# Reshaping a nanobody against a 2OG-Fe(II) oxygenase

The starting design is a nanobody that sits on a largely loop-built surface of a 2OG-Fe(II) oxygenase from Pseudomonadota. All structures and binding effects here are computed, not measured, and may be mistaken.

Target: MPRADGGAPLSLDAERLAQADDDLLNLVVMNLFRPGTINLQKYFADSGAYPYWHCELHPSPEDQGESLHRVVLWTIYLNDKFREGETEFLYQRRKIVPKTGSLLIAPTAFTHTHRGNMPKGGDKYIATSWVLFRRRAAAG

Starting nanobody: QVQLQESGGGLVQAGGSLRLSCAASGNISISYGMGWYRQAPGKEREFVAAIERGGLTHYADSVKGRFTISRDNAKNTVYLQMNSLKPEDTAVYYCASGHGAYWGQGTQVTVSS

This is the structural model for those sequences.
Amino acid sequence: MPRADGGAPLSLDAERLAQADDDLLNLVVMNLFRPGTINLQKYFADSGAYPYWHCELHPSPEDQGESLHRVVLWTIYLNDKFREGETEFLYQRRKIVPKTGSLLIAPTAFTHTHRGNMPKGGDKYIATSWVLFRRRAAAG
Amino acid sequence: QVQLQESGGGLVQAGGSLRLSCAASGNISISYGMGWYRQAPGKEREFVAAIERGGLTHYADSVKGRFTISRDNAKNTVYLQMNSLKPEDTAVYYCASGHGAYWGQGTQVTVSS
Repeated sequence: MPRADGGAPLSLDAERLAQADDDLLNLVVMNLFRPGTINLQKYFADSGAYPYWHCELHPSPEDQGESLHRVVLWTIYLNDKFREGETEFLYQRRKIVPKTGSLLIAPTAFTHTHRGNMPKGGDKYIATSWVLFRRRAAAG
Repeated sequence: QVQLQESGGGLVQAGGSLRLSCAASGNISISYGMGWYRQAPGKEREFVAAIERGGLTHYADSVKGRFTISRDNAKNTVYLQMNSLKPEDTAVYYCASGHGAYWGQGTQVTVSS
């Protein structure tokens, strides 16, 4: 919702308008989205990798459409005492260097195709998951 | 503890076919995603094919259209069907968990001209 600063003055209560915006956002979040199961992943030093380009939003033959509901990917790097081990994005031409405690957030679509490069000299640990659309409920 | 056991390698003439199997045991299910890699003498290990948790497959460009990865969750086994084999497919083929946490010991595939 835009601020009204570019035109007519707000009506009498800017705090009520800000609260209405917060209430609308909460309604959208509660009704549209759900958290995914958090995955803890270990990549062994000098052997572990996710070496092919992939995205998170895709049809999968065995998950009854679950992967088609993925909206946001998030990853927390749990350690960084290793070389390389970047999360690499193809179209952004970026390698995200892991730093302990940092959070990566990315869209799930093919535009953010990525891979996990092999960590060298130390194991890599991440926590990762999605934010998904809620699935349509069948009529009860 | 996880054990991955490859089988099905051997000698085959160019144009032939082989089917590799990778049986997983221990407390790792193949439904978490599995991959095939290969290493020719004097070369680095390279990605061949992967099947992800939901069944989505990925292939290296050099094998697309010729190789097919599949799995049988009831047998906890992943397969690589290799058709139209070429001498450049000669390598030791390794089965691995989807992130390379565990590796099999490898099976030799030799394609003669």

Numbering is sequential along each chain, not by an antibody scheme. The binder's framework residues Tyr37 and Phe47 rest on target Pro51, while Phe47 and CDR2 gather around target Tyr52. Binder Gly54 and Arg71 hold target Glu62 through a backbone hydrogen bond and a salt bridge. In CDR3, His99 meets target Tyr43, Ala49 and Tyr50, and Ala101 lies against target Phe44.

Each round modifies the parent, the best design up to that point.

## Round 1: Glu52Val

Built from the starting design, the Glu52Val variant is predicted to be the weaker binder. In the parent, Glu52 of CDR2 hydrogen-bonds to target Tyr50 and Tyr52 and packs against the latter. Valine cannot accept hydrogen bonds from tyrosine hydroxyls, a likely cost, though the variant yields no reliable pose to inspect.

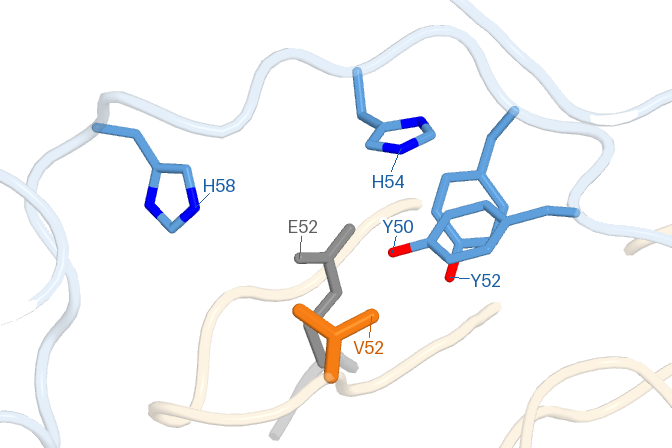
Glu52Val beside target Tyr50 and Tyr52, with the old side chain gray, the new one orange and target residues blue. The close-ups each come from a single predicted structure, whose polar contacts are dashed; the discussion ignores those that don't recur across predictions.

## Round 2: Gly98Gln and Gly100Ser

With Gly98Gln and Gly100Ser together, the modelled binder performs better than the parent and takes its place. Gly100 only grazes target Ser47 and Gly48, and neither new side chain makes a lasting contact, so the interface does not explain the gain. Replacing glycines may steady CDR3, but neither replacement can be credited alone.

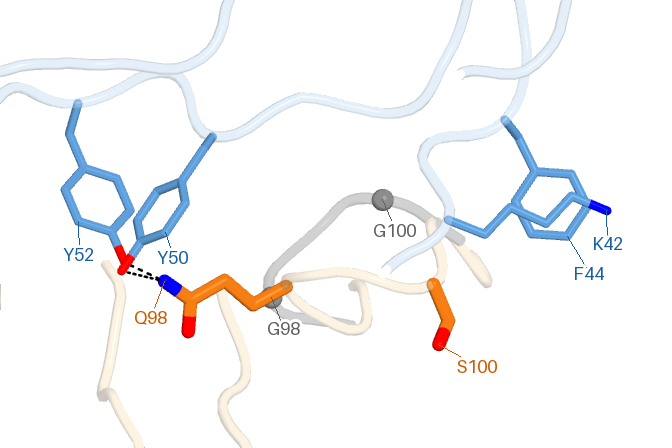
Gly98Gln and Gly100Ser near target Lys42, Phe44, Tyr50 and Tyr52, with the old binder laid onto the new pose.

## Round 3: His58Tyr

His58Tyr improves predicted binding and is carried forward. The binder's histidine, in CDR2, packs against target Tyr52; tyrosine keeps that contact and also reaches target His54. The longer aromatic side chain probably covers more of this ring-rich loop.

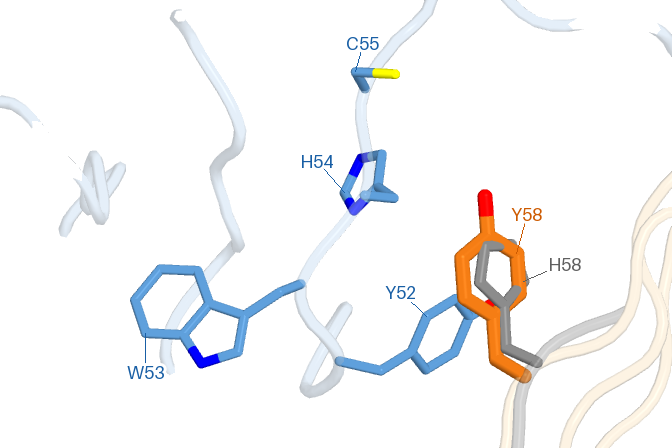
His58Tyr with target Tyr52, Trp53, His54 and Cys55.

## Round 4: Ser100Arg

The Ser100Arg variant is predicted to bind far more weakly than the parent. In the parent's model, Ser100 brushes target Phe44, Ser47, Gly48 and Ala49. Arginine makes similarly faint contacts, losing Ser47 and adding Pro51. This uncharged turn may suit a long, charged side chain poorly, though the contacts hardly account for so large a drop.

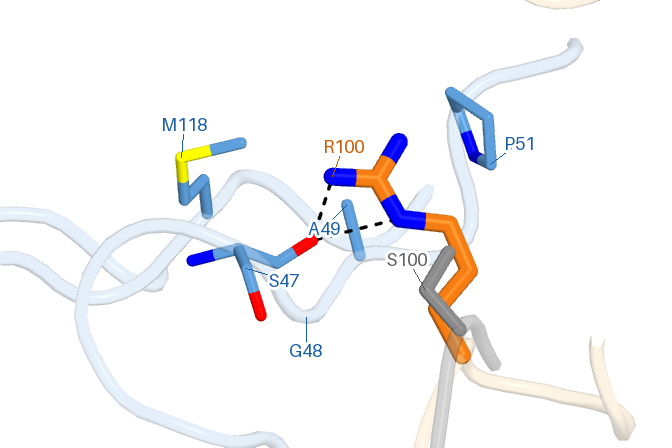
Ser100Arg with target Ser47, Gly48, Ala49 and Pro51.

## Round 5: Glu52Pro and Ser100Gly

Combining Glu52Pro and Ser100Gly gives a design computed to perform much worse than the parent. No dependable pose emerges. Proline removes the hydrogen bonds to target Tyr50 and Tyr52 and constrains the CDR2 backbone. Since the starting design docks with Gly100, proline is the likelier cause, but the two are not separated here.

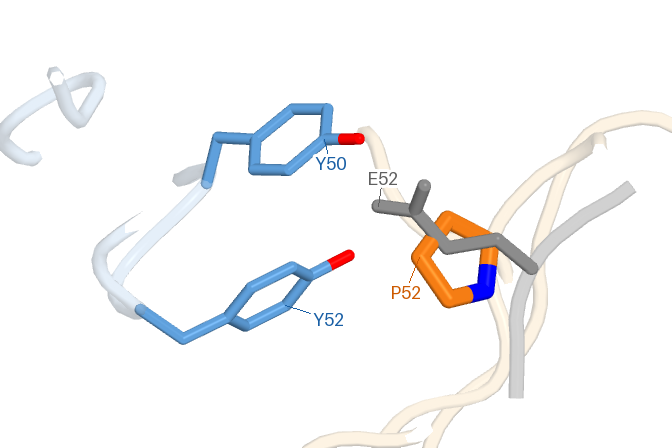
Glu52Pro beside target Tyr50 and Tyr52.

## Round 6: Ser100Thr and Ala101Asn

Ser100Thr with Ala101Asn strengthens predicted binding, and the variant becomes the parent. Where serine merely skims the target, Thr100 hydrogen-bonds to the backbone of target Ser47 and Ala49, bonds to Ser47 through its own backbone, and packs on Pro51. Asn101 retains alanine's contact with target Phe44 and adds hydrogen bonds to the backbone of Lys42 and Phe44. Binder Tyr102 also settles against Phe44.

Short polar side chains seem well matched to this exposed main chain, although the gain belongs to the pair.

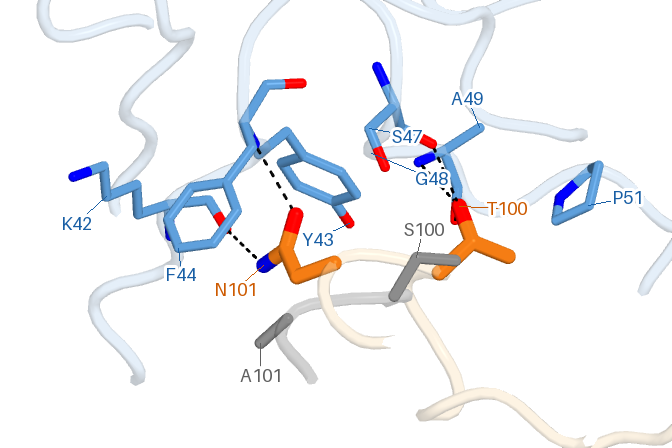
Ser100Thr and Ala101Asn with target Lys42, Phe44, Ser47, Ala49 and Pro51.

## Round 7: Leu56Tyr

The Leu56Tyr variant comes out as the stronger binder in the prediction and is kept. Leucine, in CDR2, touches only target His58, whereas tyrosine extends across His58, Pro59 and Ser60. Binder Tyr58 gains a hydrogen bond to the backbone of target Cys55, while binder Trp103 loses one to target Ser47. A broad ring lying along the loop plausibly helps outweigh that loss.

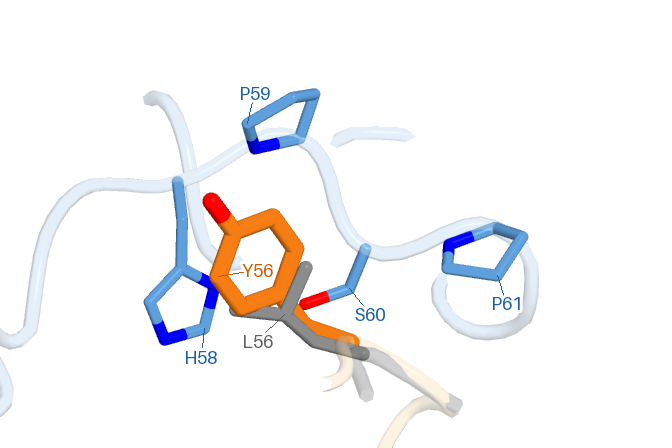
Leu56Tyr with target His58, Pro59, Ser60 and Pro61.

## Round 8: Glu52Leu

Against the target, the Glu52Leu variant is expected to fare far worse than the parent. It finds no convincing pose. Leucine is close to glutamate in size but cannot hydrogen-bond to target Tyr50 and Tyr52, suggesting that filling the space is not enough.

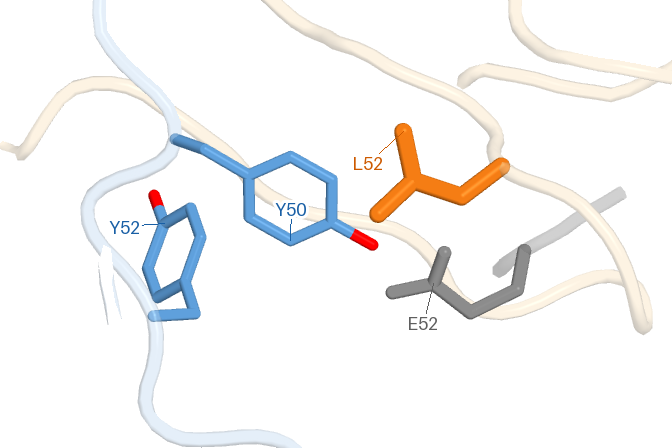
Glu52Leu beside target Tyr50 and Tyr52.

## Round 9: Asn101Thr

Asn101Thr weakens predicted binding. In the parent, Asn101 hydrogen-bonds to the backbone of target Lys42 and Phe44, packs on Tyr43 and Phe44, and bonds through its own backbone to Ser47. Threonine keeps only the Phe44 packing. Binder His99 also loses its hold on target Tyr43 and Ala49, and Thr100 its backbone bond to Ser47. Asparagine's amide thus appears to help seat the surrounding CDR3.

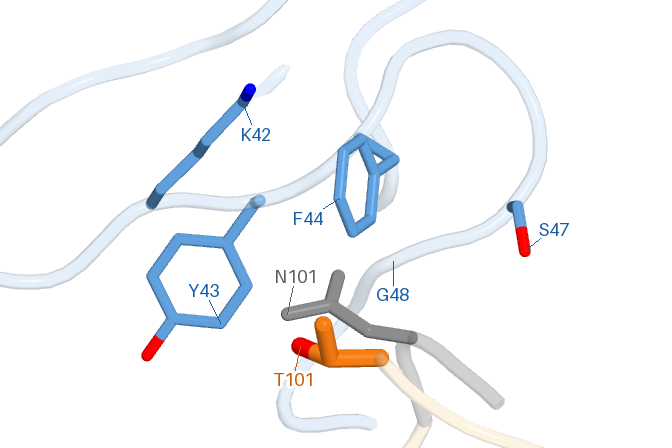
Asn101Thr with target Lys42, Tyr43, Phe44 and Ser47.

## Round 10: Ala50Pro and Tyr56Gln

The variant carrying Ala50Pro and Tyr56Gln is modelled as a much weaker binder than the parent. It has no trustworthy pose. In the parent, Ala50 lies against target Tyr52, and Tyr56 covers target His58 through Ser60. Proline could distort the strand leading into CDR2, and glutamine gives up the aromatic face; either or both may be responsible.

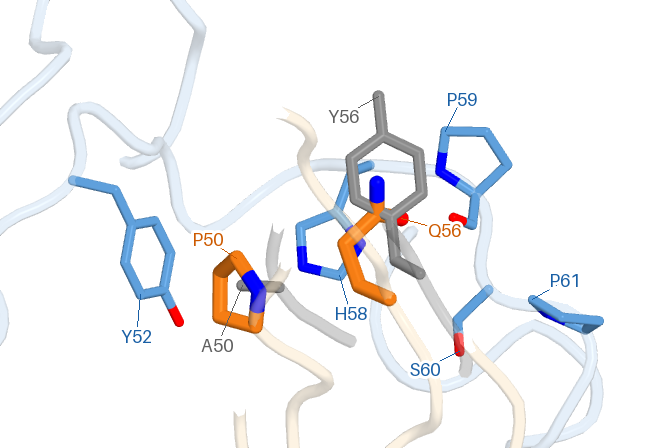
Ala50Pro and Tyr56Gln with target Tyr52, His58, Pro59 and Ser60.

## Round 11: Gly54Asp and Gly55Asn

With Gly54Asp and Gly55Asn, predicted performance falls far below the parent's. Gly54 forms a backbone-to-backbone hydrogen bond with target Glu62; aspartate loses it, leans on Ser60 and brings its negative charge close to target Asp63. Asn55, like the glycine before it, only grazes target Pro61 and Glu62. Binder Arg71 loses its salt bridge to Glu62, and Tyr56 its contact with Ser60. Charge repulsion is a plausible cause, as is strain in a turn deprived of its glycines.

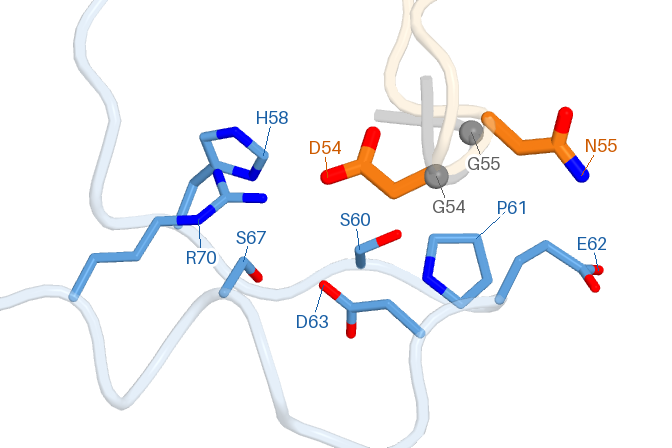
Gly54Asp and Gly55Asn with target Ser60, Pro61, Glu62 and Asp63.

## Round 12: Glu52Tyr and Asn101Asp

Glu52Tyr together with Asn101Asp sharply weakens predicted binding. The complex cannot be placed with confidence. A bulky ring replaces the carboxylate that engages target Tyr50 and Tyr52, while aspartate lacks the amide that can donate hydrogen bonds to the backbone of target Lys42 and Phe44. Both could hurt, and their shares are unknown.

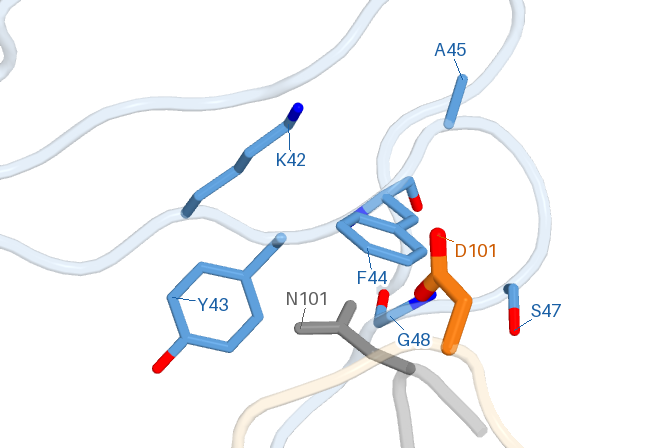
Asn101Asp near target Lys42, Tyr43, Phe44 and Ser47, with the variant laid onto the earlier design's pose.

## Round 13: Asn101Arg

The Asn101Arg variant is computed to be by far the weaker binder beside its parent. Arginine trades all of asparagine's contacts for hydrogen bonding to the backbone of target Ala49. Binder Tyr102 leaves target Phe44, Thr100 loses its backbone bond to Ser47, and Tyr56 slips off Ser60. Arginine can donate hydrogen bonds, but is probably too long to place them where asparagine does.

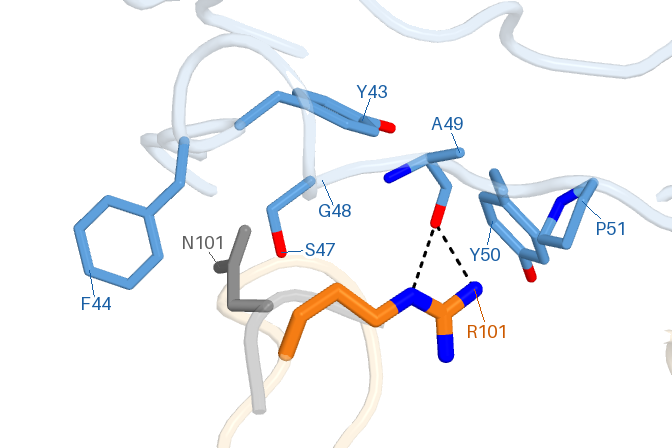
Asn101Arg with target Tyr43, Phe44, Ser47 and Ala49.

## Round 14: Arg53Asn

The Arg53Asn variant is predicted to perform about on par with the parent, which stays. Arg53 of CDR2 makes only glancing contact with target Asn39 and Ser60, and asparagine just brushes Ser60. This position seems to contribute little either way.

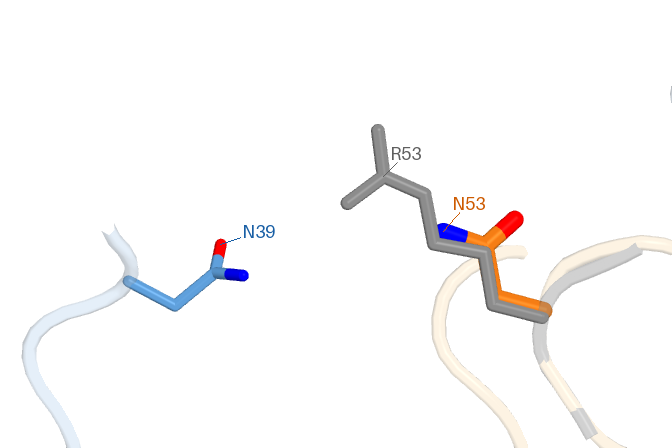
Arg53Asn near target Asn39.

## Round 15: Thr100Arg

Thr100Arg lowers predicted binding. Arginine keeps the bond from its own backbone to target Ser47 and packs on Ala49 and Pro51, and binder Trp103 regains its hydrogen bond to Ser47. Threonine's side-chain bonds to the backbone of Ser47 and Ala49 are gone, however. As in round 4, this turn appears to prefer a small hydroxyl-bearing residue to arginine.

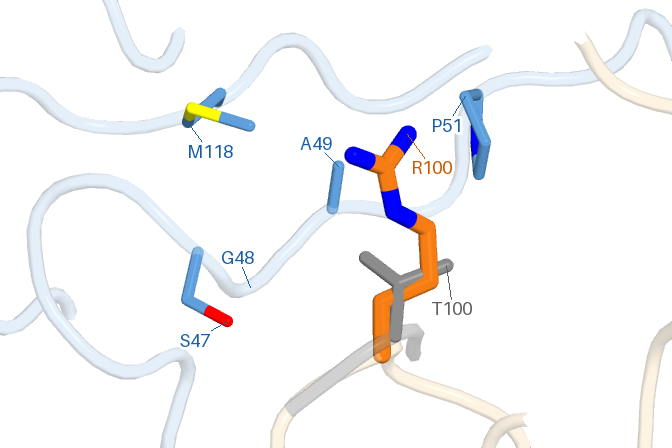
Thr100Arg with target Ser47, Gly48, Ala49 and Pro51.

## The resulting design

The best design is the one from round 7, carrying Leu56Tyr, His58Tyr, Gly98Gln, Gly100Thr and Ala101Asn. It has a confidently modelled interface and is predicted to bind far better than the start.

Final nanobody: QVQLQESGGGLVQAGGSLRLSCAASGNISISYGMGWYRQAPGKEREFVAAIERGGYTYYADSVKGRFTISRDNAKNTVYLQMNSLKPEDTAVYYCASQHTNYWGQGTQVTVSS

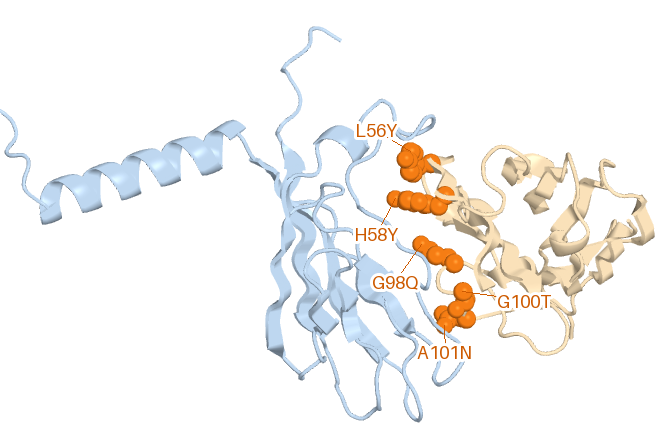
The final complex, with the target pale blue, the binder pale orange and side chains that differ from the start as orange spheres.

## What this target wants from a binder

In CDR2, the predictions favor glutamate at binder position 52, hydrogen-bonded to target Tyr50 and Tyr52; no variant replacing it docks convincingly. They favor tyrosines at 56 and 58, spread over the target loop from Tyr52 to Ser60. They also support keeping Gly54 and Arg71 against target Glu62, and Tyr37, Phe47 and Ala50 around target Pro51 and Tyr52.

In CDR3, they favor compact polar side chains, Thr100 and Asn101, that bond to the target's backbone between Lys42 and Ala49, flanked by the packing rings of His99 and Tyr102.

They disfavor hydrophobic replacements at binder position 52, arginine at 100 or 101, and threonine at 101. Prolines at 50 or 52 and an acid at 54, near target Asp63, also look risky, though each appears only alongside another replacement.